Side-chain edits in a minibinder designed against RecX

The target was the regulatory protein RecX from the Patescibacteria group.

Target sequence: MKITHIKQQKDKNRVNIYLDGKFGFGIDLENYVKLGLRVEQELTQEQIDEITKKAEFQKTFEKILHFAMVRPRAEKEYRDWMKRKKVAENLFEELLEKLKKFELLDDSKFATWWVEQRNNFRPKPVRVLKLELRNKGLDKNIIDDVFENTQVDEAKIAKDLLQKNQYKWNKYDTQIAKRKRIEYLGRKGFSWDVIKKAIEN

Starting binder sequence: MKEEESEKEEFEDKMEFYARLMGKEKLEKLLEKGKKGEATPKEKEILEKIKKTLKLAIKEMRKFRKELFKED

The predicted pose of the binder on its target:
């Protein structure tokens, strides 16, 4: 098949390539220049398929960057995004490798960020945090390493949570208030050992 | 609370994202041209795209925090 003409899209960073007088494929300017595409050039079907894959890769990478920009993402979140967007599966690993190259994919950094967000906005017990990270698809070794390098003072978290919610129990006598505070911390996922420390101190 | 500090950190994180993608020097030069009114029509288009994308990303991050970190 022969390139018969080349037409710029509305997006000036993209061009349409026409093969034998009919629309062939769209491609970004970077790949257009890099591949040396020109009018009268002959392309095999294999060459067309390869060029189309490169064009689709670049277009997809531009979209996934917007997803990456919002916040740190786990690898599973990128994979779920690609499935949801019906990205061709043969692009997955190459997209992930490029995201890693730009430091936009690092499950260890994601885990650290997640724990910091939780500690700053709605602190949770370590057990809950580990479950959340496992649900995000992180490897067990990465999860364990985060908590070896980040101290979470669960007793302080529990005490602060009781202080912030003290208005819920002020109307009760001491024994009833103590029981309700224990039940409250249990529902939040704190261990008995942590609950005892928070209530007594 | 530290709402102003959180907003500043969010903005700085998003600017770091762009510095990583296009290069810190290129980003700084582009922003300076925008401030001086010296940006070309194409550079103005890039600046508007960055501004719009930053605004949307910050809004989505705040929505994420509200939904995920809701009490109860």
């Amino acid at each position: 098949m022969k390139i018969t003409h080349i037409k710029q899209q509305k997006d000036k960073n993209r061009v349409n390539i026409y093969l034998d007088g009919k629309f062939g494929f769209g491609i970004d300017l970077e790949n257009y220049v890099k591949l040396g595409l020109r009018v009268e050039q002959e392309l095999t079907q294999e060459q067309i398929d390869e060029i189309t894959k490169k064009a689709e890769f670049q277009k997809t990478f531009e979209k996934i960057l917007h997803f990456a920009m919002v916040r740190p993402r786990a690898e599973k979140e990128y994979r779920d995004w690609m499935k949801r967007k019906k990205v061709a599966e043969n692009l997955f690993e190459e997209l992930l490798e490029k995201l890693k190259k730009f430091e936009l994919l690092d499950d260890s950094k994601f885990a650290t960020w997640w724990v910091e967000q939780r500690n700053n906005f709605r602190p949770k017990p370590v057990r809950v945090l580990k479950l959340e990270l496992r649900n995000k698809g992180l490897d067990k070794n990465i999860i364990d390493d985060v908590f070896e390098n980040t101290q979470v003072d669960e007793a302080k978290i529990a005490k602060d949570l009781l202080q912030k919610n003290q208005y819920k129990w002020n109307k009760y006598d001491t024994q009833i208030a103590k029981r309700k505070r224990i039940e409250y911390l249990g529902r939040k996922g704190f261990s008995w050992d942590v609950i005892k420390k928070a209530i007594e101190n | 609370m530290k709402e102003e500090e959180s907003e500043k950190e969010e903005f700085e994180d998003k600017m770091e994202f762009y510095a990583r993608l296009m290069g810190k020097e290129k980003l700084e030069k582009l922003l300076e041209k925008g401030k001086k009114g010296e940006a070309t029509p194409k550079e103005k288009e890039i600046l508007e795209k960055i501004k719009k994308t930053l605004k949307l990303a910050i809004k989505e991050m705040r929505k994420f925090r509200k939904e995920l970190f809701k009490e109860d």

All structures and binding outcomes here were computed predictions, and none was checked by experiment.

Trial 1 made D13Y in binder helix 1 and L56H in helix 3, where neither original residue touched the target steadily. The variant was predicted to bind better and became the parent sequence. Y13 hydrogen-bonded to the backbone of target A68 and R71 and lay against M69, R71 and P72, while binder H56 found no lasting partner. The new ring was the likelier contributor, although the edits were not tested separately.

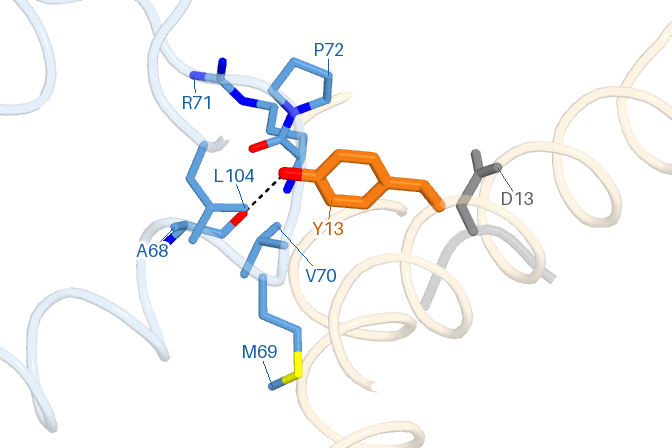
D13Y is shown with the old side chain in gray, the new one in orange, and target A68, M69, V70, R71, P72 and L104 in blue. Dashes in these pictures mark polar contacts in a single prediction; some don't hold up in repeat predictions, and the text doesn't count them.

Trial 2 combined Y13D, removing that ring, with M61V, shortening a helix 3 residue that rested on target R71 and W113. The predicted interface was far worse than that of the parent sequence, and the edits were dropped. The binder could not be placed reliably. Since the starting design had formed an interface with D13, the shorter reach of V61 may have compounded the loss of the ring.

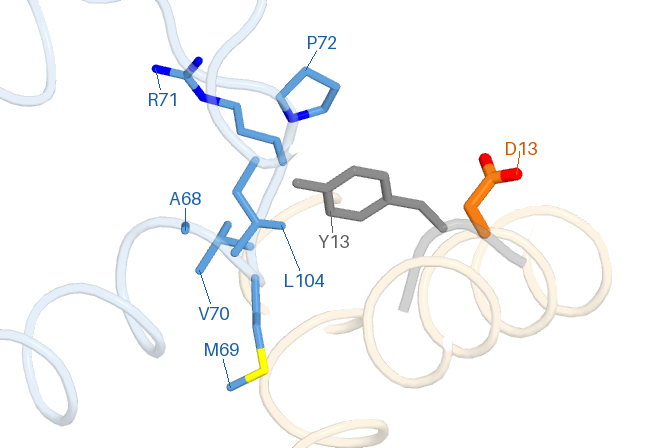
Y13D is shown with target A68, M69, V70, R71, P72 and L104.

Trial 3 made F17I in helix 1, where the phenylalanine contacted target L65, A68, M69 and L104. For predicted binding, the edit was highly beneficial, and it was kept. I17 touched only target M69 and L104, and binder R20 moved its backbone hydrogen bond from target E103 to F102. The smaller side chain probably let the helix settle better against this hydrophobic patch, even with fewer contacts.

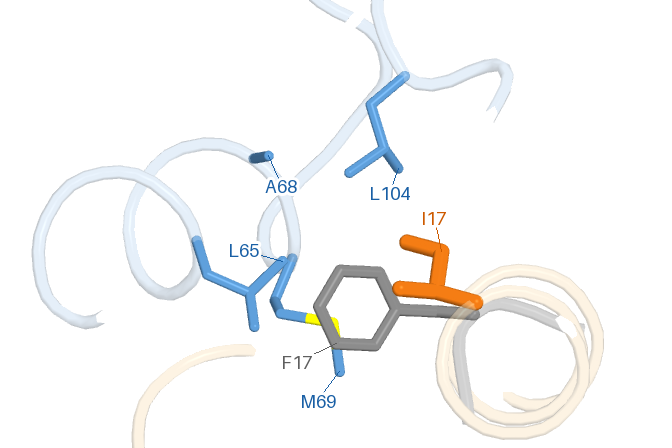
F17I is shown with target L65, A68, M69 and L104.

Trial 4 made K14Y and R20L in helix 1. K14 had hydrogen-bonded to the backbone of target M69 and V70, while R20 had bonded to the backbone of target F102 and formed a salt bridge with E103. The result was predicted to be a much worse binder and was discarded. Y14 kept only the hydrogen bond to target V70. L20 still touched target F102 and E103, but leucine could supply neither polar interaction, which may explain part of the decline.

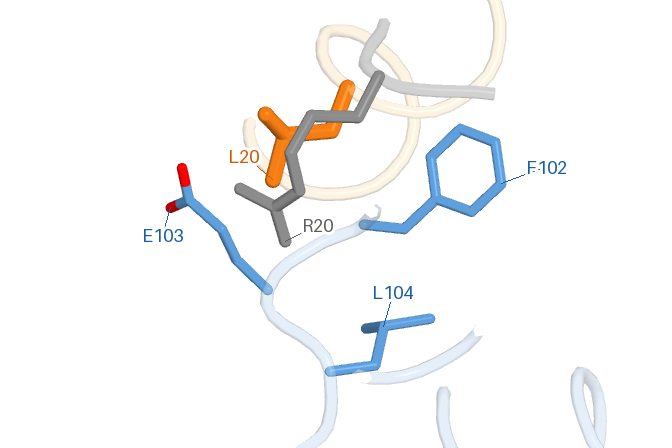
R20L is shown with target F102, E103 and L104.

Trial 5 paired R20H, at the same arginine, with R65Y in helix 3, where R65 only grazed target Q117 and F121. This binder was expected to engage far less tightly than the parent sequence, which stayed in place. Y65 hydrogen-bonded to target Q117 and leaned on F121, but binder H20 lacked the arginine's hydrogen bond and salt bridge. Histidine, shorter and mostly uncharged, was plausibly a poor substitute, though either edit could have been responsible.

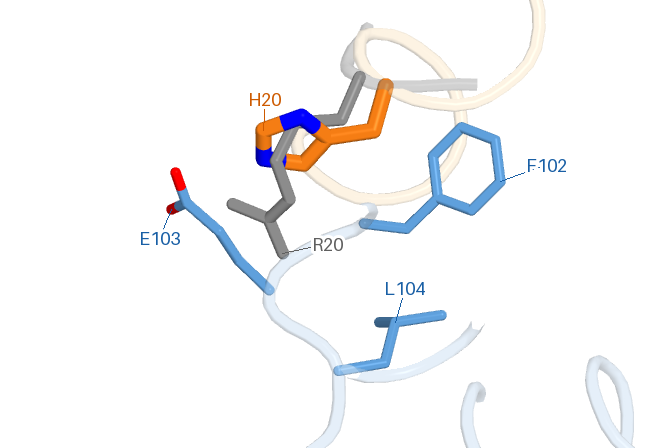
R20H is shown with target F102, E103 and L104.

Trial 6 made K14Q in helix 1 and A57G in helix 3, both at residues contacting target M69 and V70. With these edits the binder was predicted to be a tighter partner, and both were carried forward. Q14 kept the hydrogen bond to the target M69 backbone, and G57 just brushed target V70. Binder Y13 and M61 now reached target V70, and binder H56 reached target H66. Smaller side chains may have allowed a closer fit, but neither edit could be credited alone.

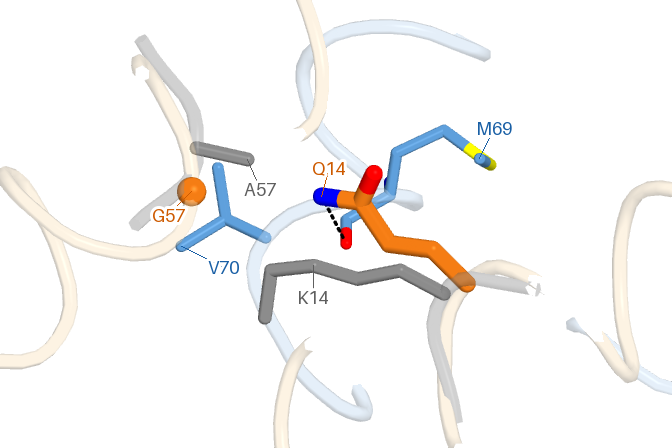
K14Q and A57G are shown with target M69 and V70.

Trial 7 made Q14W, replacing the glutamine that lay against target M69 and bonded to its backbone. The variant was predicted to bind far worse and was set aside. W14 preserved both interactions, but binder Y13 and M61 lost touch with target V70. The bulky indole probably kept other residues from seating properly.

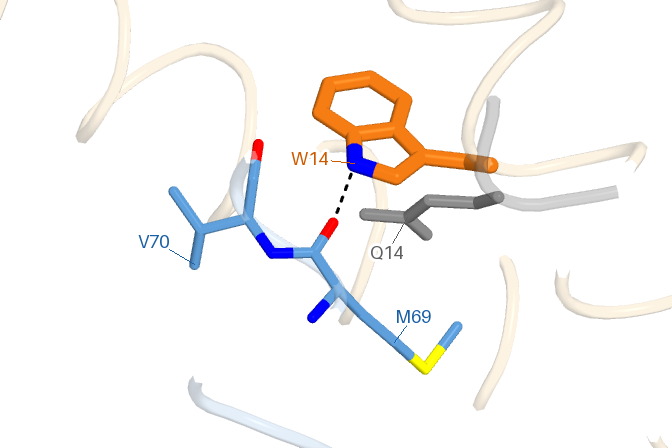
Q14W is shown with target M69 and V70.

Trial 8 combined Q14Y, again beside target M69, with E10V, at a helix 1 residue that skimmed target M69 and V70. The computed interface was much poorer than that of the parent sequence, so neither edit was kept. V10 made no stable contact, and although Y14 retained the glutamine's interactions, binder M61 again lost target V70. This was consistent with crowding at position 14, though E10V may have contributed.

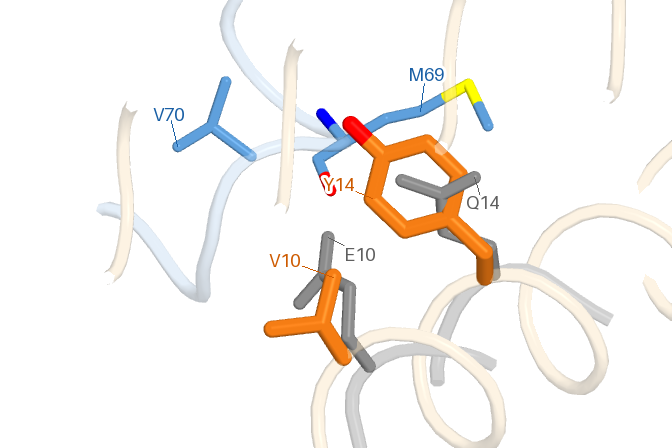
Q14Y and E10V are shown with target M69 and V70.

Trial 9 made Q14L and R65A. In the parent sequence, Q14 bonded to the target M69 backbone, and R65 now hydrogen-bonded to target Q117 and rested on F121. For predicted binding, the pair was very harmful and was rejected. No dependable bound arrangement emerged. Neither new side chain could form a hydrogen bond, so the binder may have lost anchors on both helices.

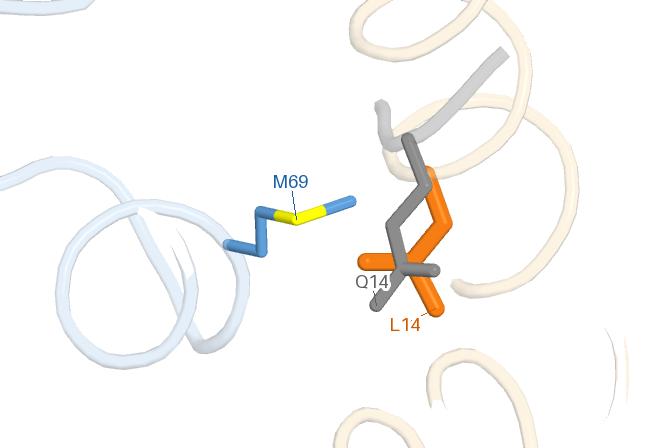
Q14L is shown with target M69.

Trial 10 made E45V and F69E in helix 3. E45 had lightly touched target K12 and N13, while F69 had lain against target F121 and R122. The change was predicted to be roughly neutral and was not adopted. V45 had no steady partner, while E69 kept contact with target F121 and retained the hydrogen bond from its own backbone to target R122. That bond did not require a ring, which may explain the tolerance.

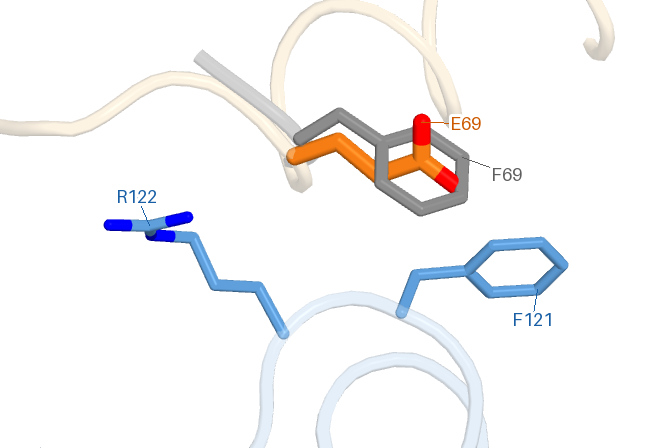
F69E is shown with target F121 and R122.

Trial 11 made Y13I and E45D, replacing the ring that spanned target A68 to P72 and the glutamate near target K12 and N13. This binder was expected to engage less tightly than the parent sequence and was dropped. I13 only brushed target M69, and binder Q14 lost its hydrogen bond. D45 gained a salt bridge with target K12, which apparently could not compensate for losing the ring's broad surface.

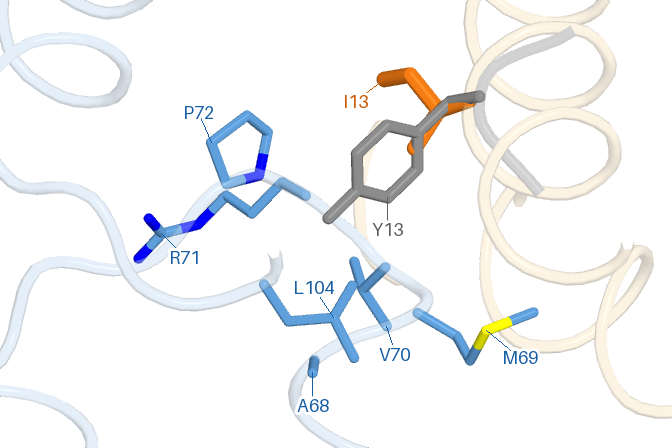
Y13I is shown with target A68, M69, V70, R71, P72 and L104.

Trial 12 paired Y13E, at the same ring, with D72W at the binder's tail, where the aspartate formed a salt bridge with target R122. The edits were predicted to make a far looser partner and were discarded. The complex was too uncertain for contacts to be read. A carboxylate probably suited the methionine, valine and proline of this target patch poorly, although the tail edit could also have mattered.

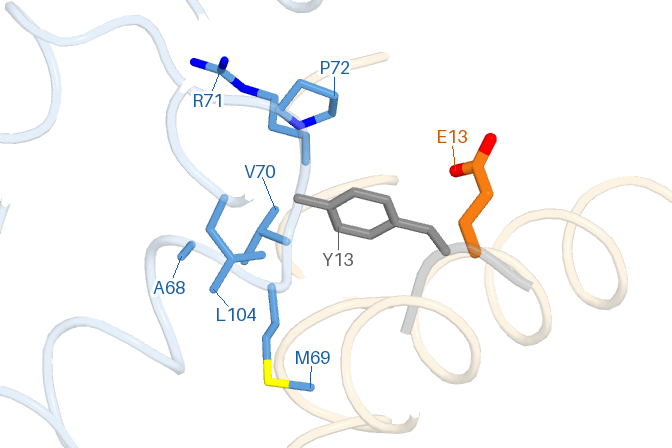
Y13E is shown with target A68, M69, V70, R71, P72 and L104.

Trial 13 made R65V alone, removing the arginine that bonded to target Q117 and lay on F121. The variant was predicted to bind far worse, and R65 stayed. No trustworthy placement was found, and here a single edit accounted for it. Valine probably lacked the reach to engage these residues, and it is also less suited to a helix.

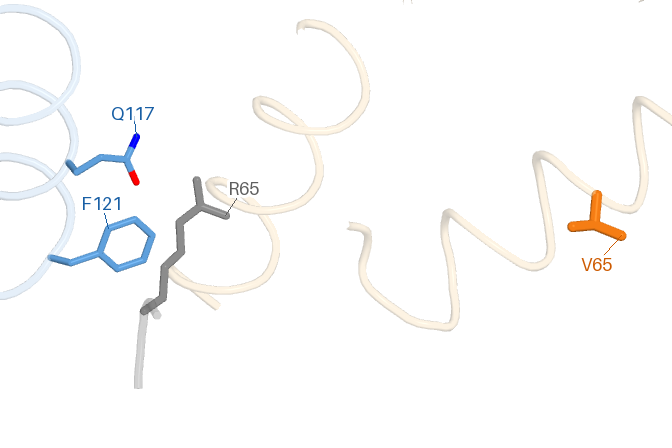
R65V, overlaid on the pose of the parent sequence, is shown with target Q117 and F121.

Trial 14 made Q14N and H56F, at residues touching target M69 and H66, respectively. The predicted interface was about equal to that of the parent sequence, which was retained. N14 kept the hydrogen bond to the target M69 backbone, suggesting that a shorter amide could do the same job. F56 contacted target V70 as well as H66, with no evident net benefit.

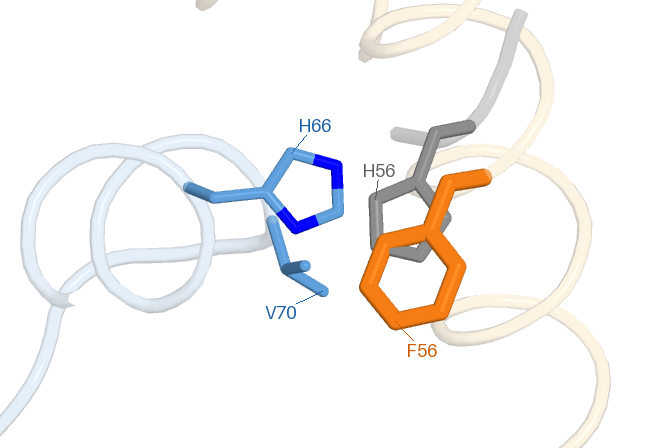
H56F is shown with target H66 and V70.

Trial 15 made R20A and H56I. R20 had bonded to the target F102 backbone and rested against F102 and E103, while H56 had touched target H66. For modelled binding, the pair was strongly detrimental and was not kept. A20 scarcely reached target F102, and I56 had no persistent contact. Every replacement of R20 had now accompanied a large decline, which suggested that its reach and hydrogen bond mattered, although a second edit was always present.

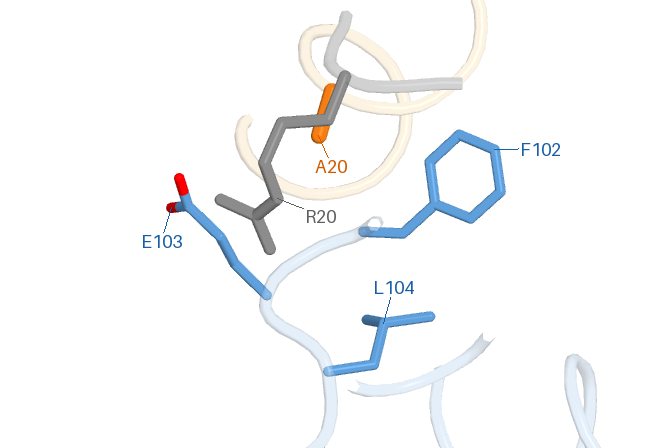
R20A is shown with target F102, E103 and L104.

Trial 16 made Y13F, removing the hydroxyl that bonded to the backbone of target A68 and R71. This was predicted to be an essentially neutral change, and the parent sequence kept its tyrosine. F13 lost those hydrogen bonds but still covered target M69, V70, R71 and P72. The ring's packing therefore seemed to supply most of this position's value.

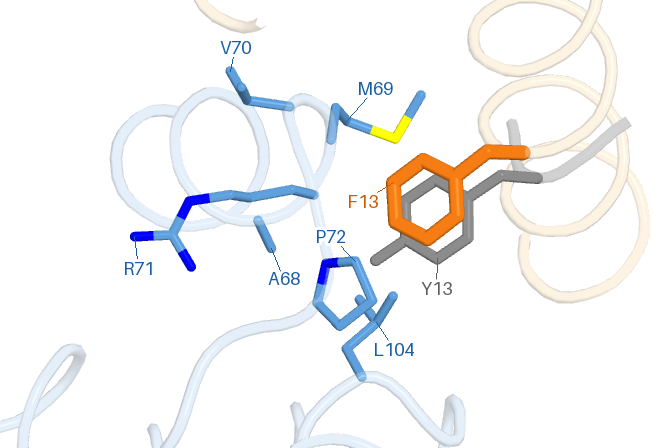
Y13F is shown with target A68, M69, V70, R71, P72 and L104.

Trial 17 made L21I in helix 1, where the leucine sat against target L65 and F102. This binder was expected to engage about as tightly as the parent sequence, and the edit was not carried forward. I21 touched the same residues, so this hydrophobic spot apparently accepted either branching pattern.

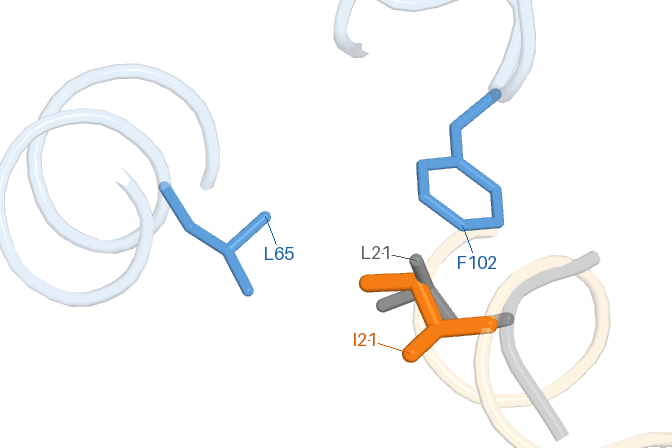
L21I is shown with target L65 and F102.

Trial 18 combined Q14N in helix 1 with T53V in helix 3, both at residues contacting target M69. The binder was predicted to be a largely unchanged partner, and the parent sequence stood. N14 again kept its hydrogen bond, and V53 touched target H66 and M69, while binder H56 lost target H66. Valine closely resembles threonine in shape, which probably made the exchange easy to accommodate.

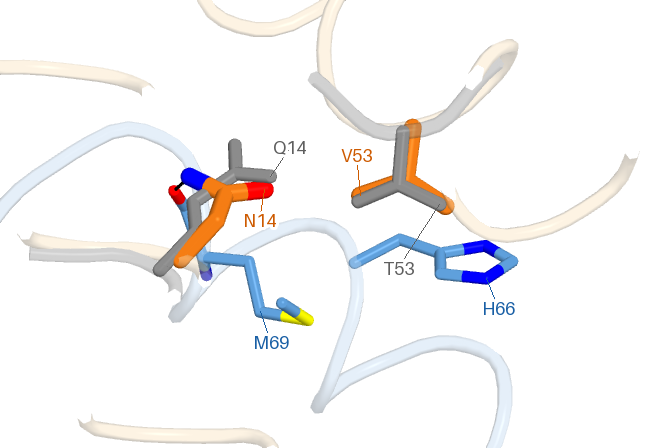
T53V and Q14N are shown with target H66 and M69.

The best design overall was the variant from trial 6, carrying D13Y, K14Q, F17I, L56H and A57G. Its interface was modelled with confidence, and its predicted binding ranked far above that of the start.

Final binder sequence: MKEEESEKEEFEYQMEIYARLMGKEKLEKLLEKGKKGEATPKEKEILEKIKKTLKHGIKEMRKFRKELFKED

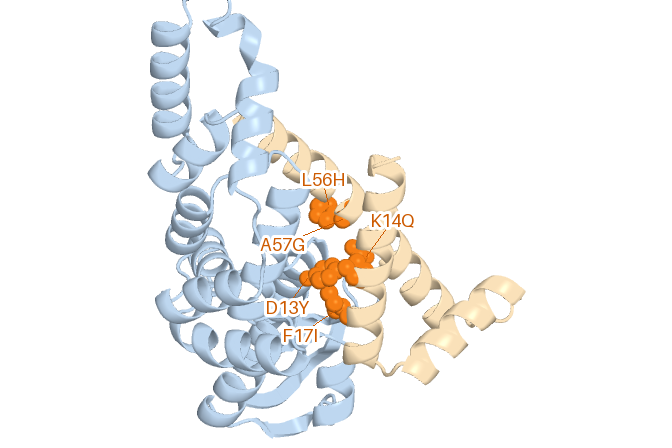
The whole final complex is shown with the target in pale blue, the binder in pale orange, and the side chains that differ from the start as orange spheres.

The predictions favored a binder whose helices 1 and 3 fitted closely around target M69 and V70. On helix 1, that meant an aromatic ring at position 13, a modest amide such as glutamine or asparagine at 14, and isoleucine over phenylalanine at 17. Toward target F102, they appeared to favor arginine at binder position 20 and accepted leucine or isoleucine at 21.

On helix 3, the predictions favored arginine at 65, facing target Q117 and F121. The best design also had glycine at 57 and held M61 and F64 against target R71 and W113, though their individual contributions were not isolated. Binder positions 45, 53 and 69 tolerated some change, as did 56 with phenylalanine. The choices to avoid, judging partly from paired edits, were acidic or aliphatic residues at 13, large rings or leucine at 14, valine at 61, and replacement of the arginine at either 20 or 65.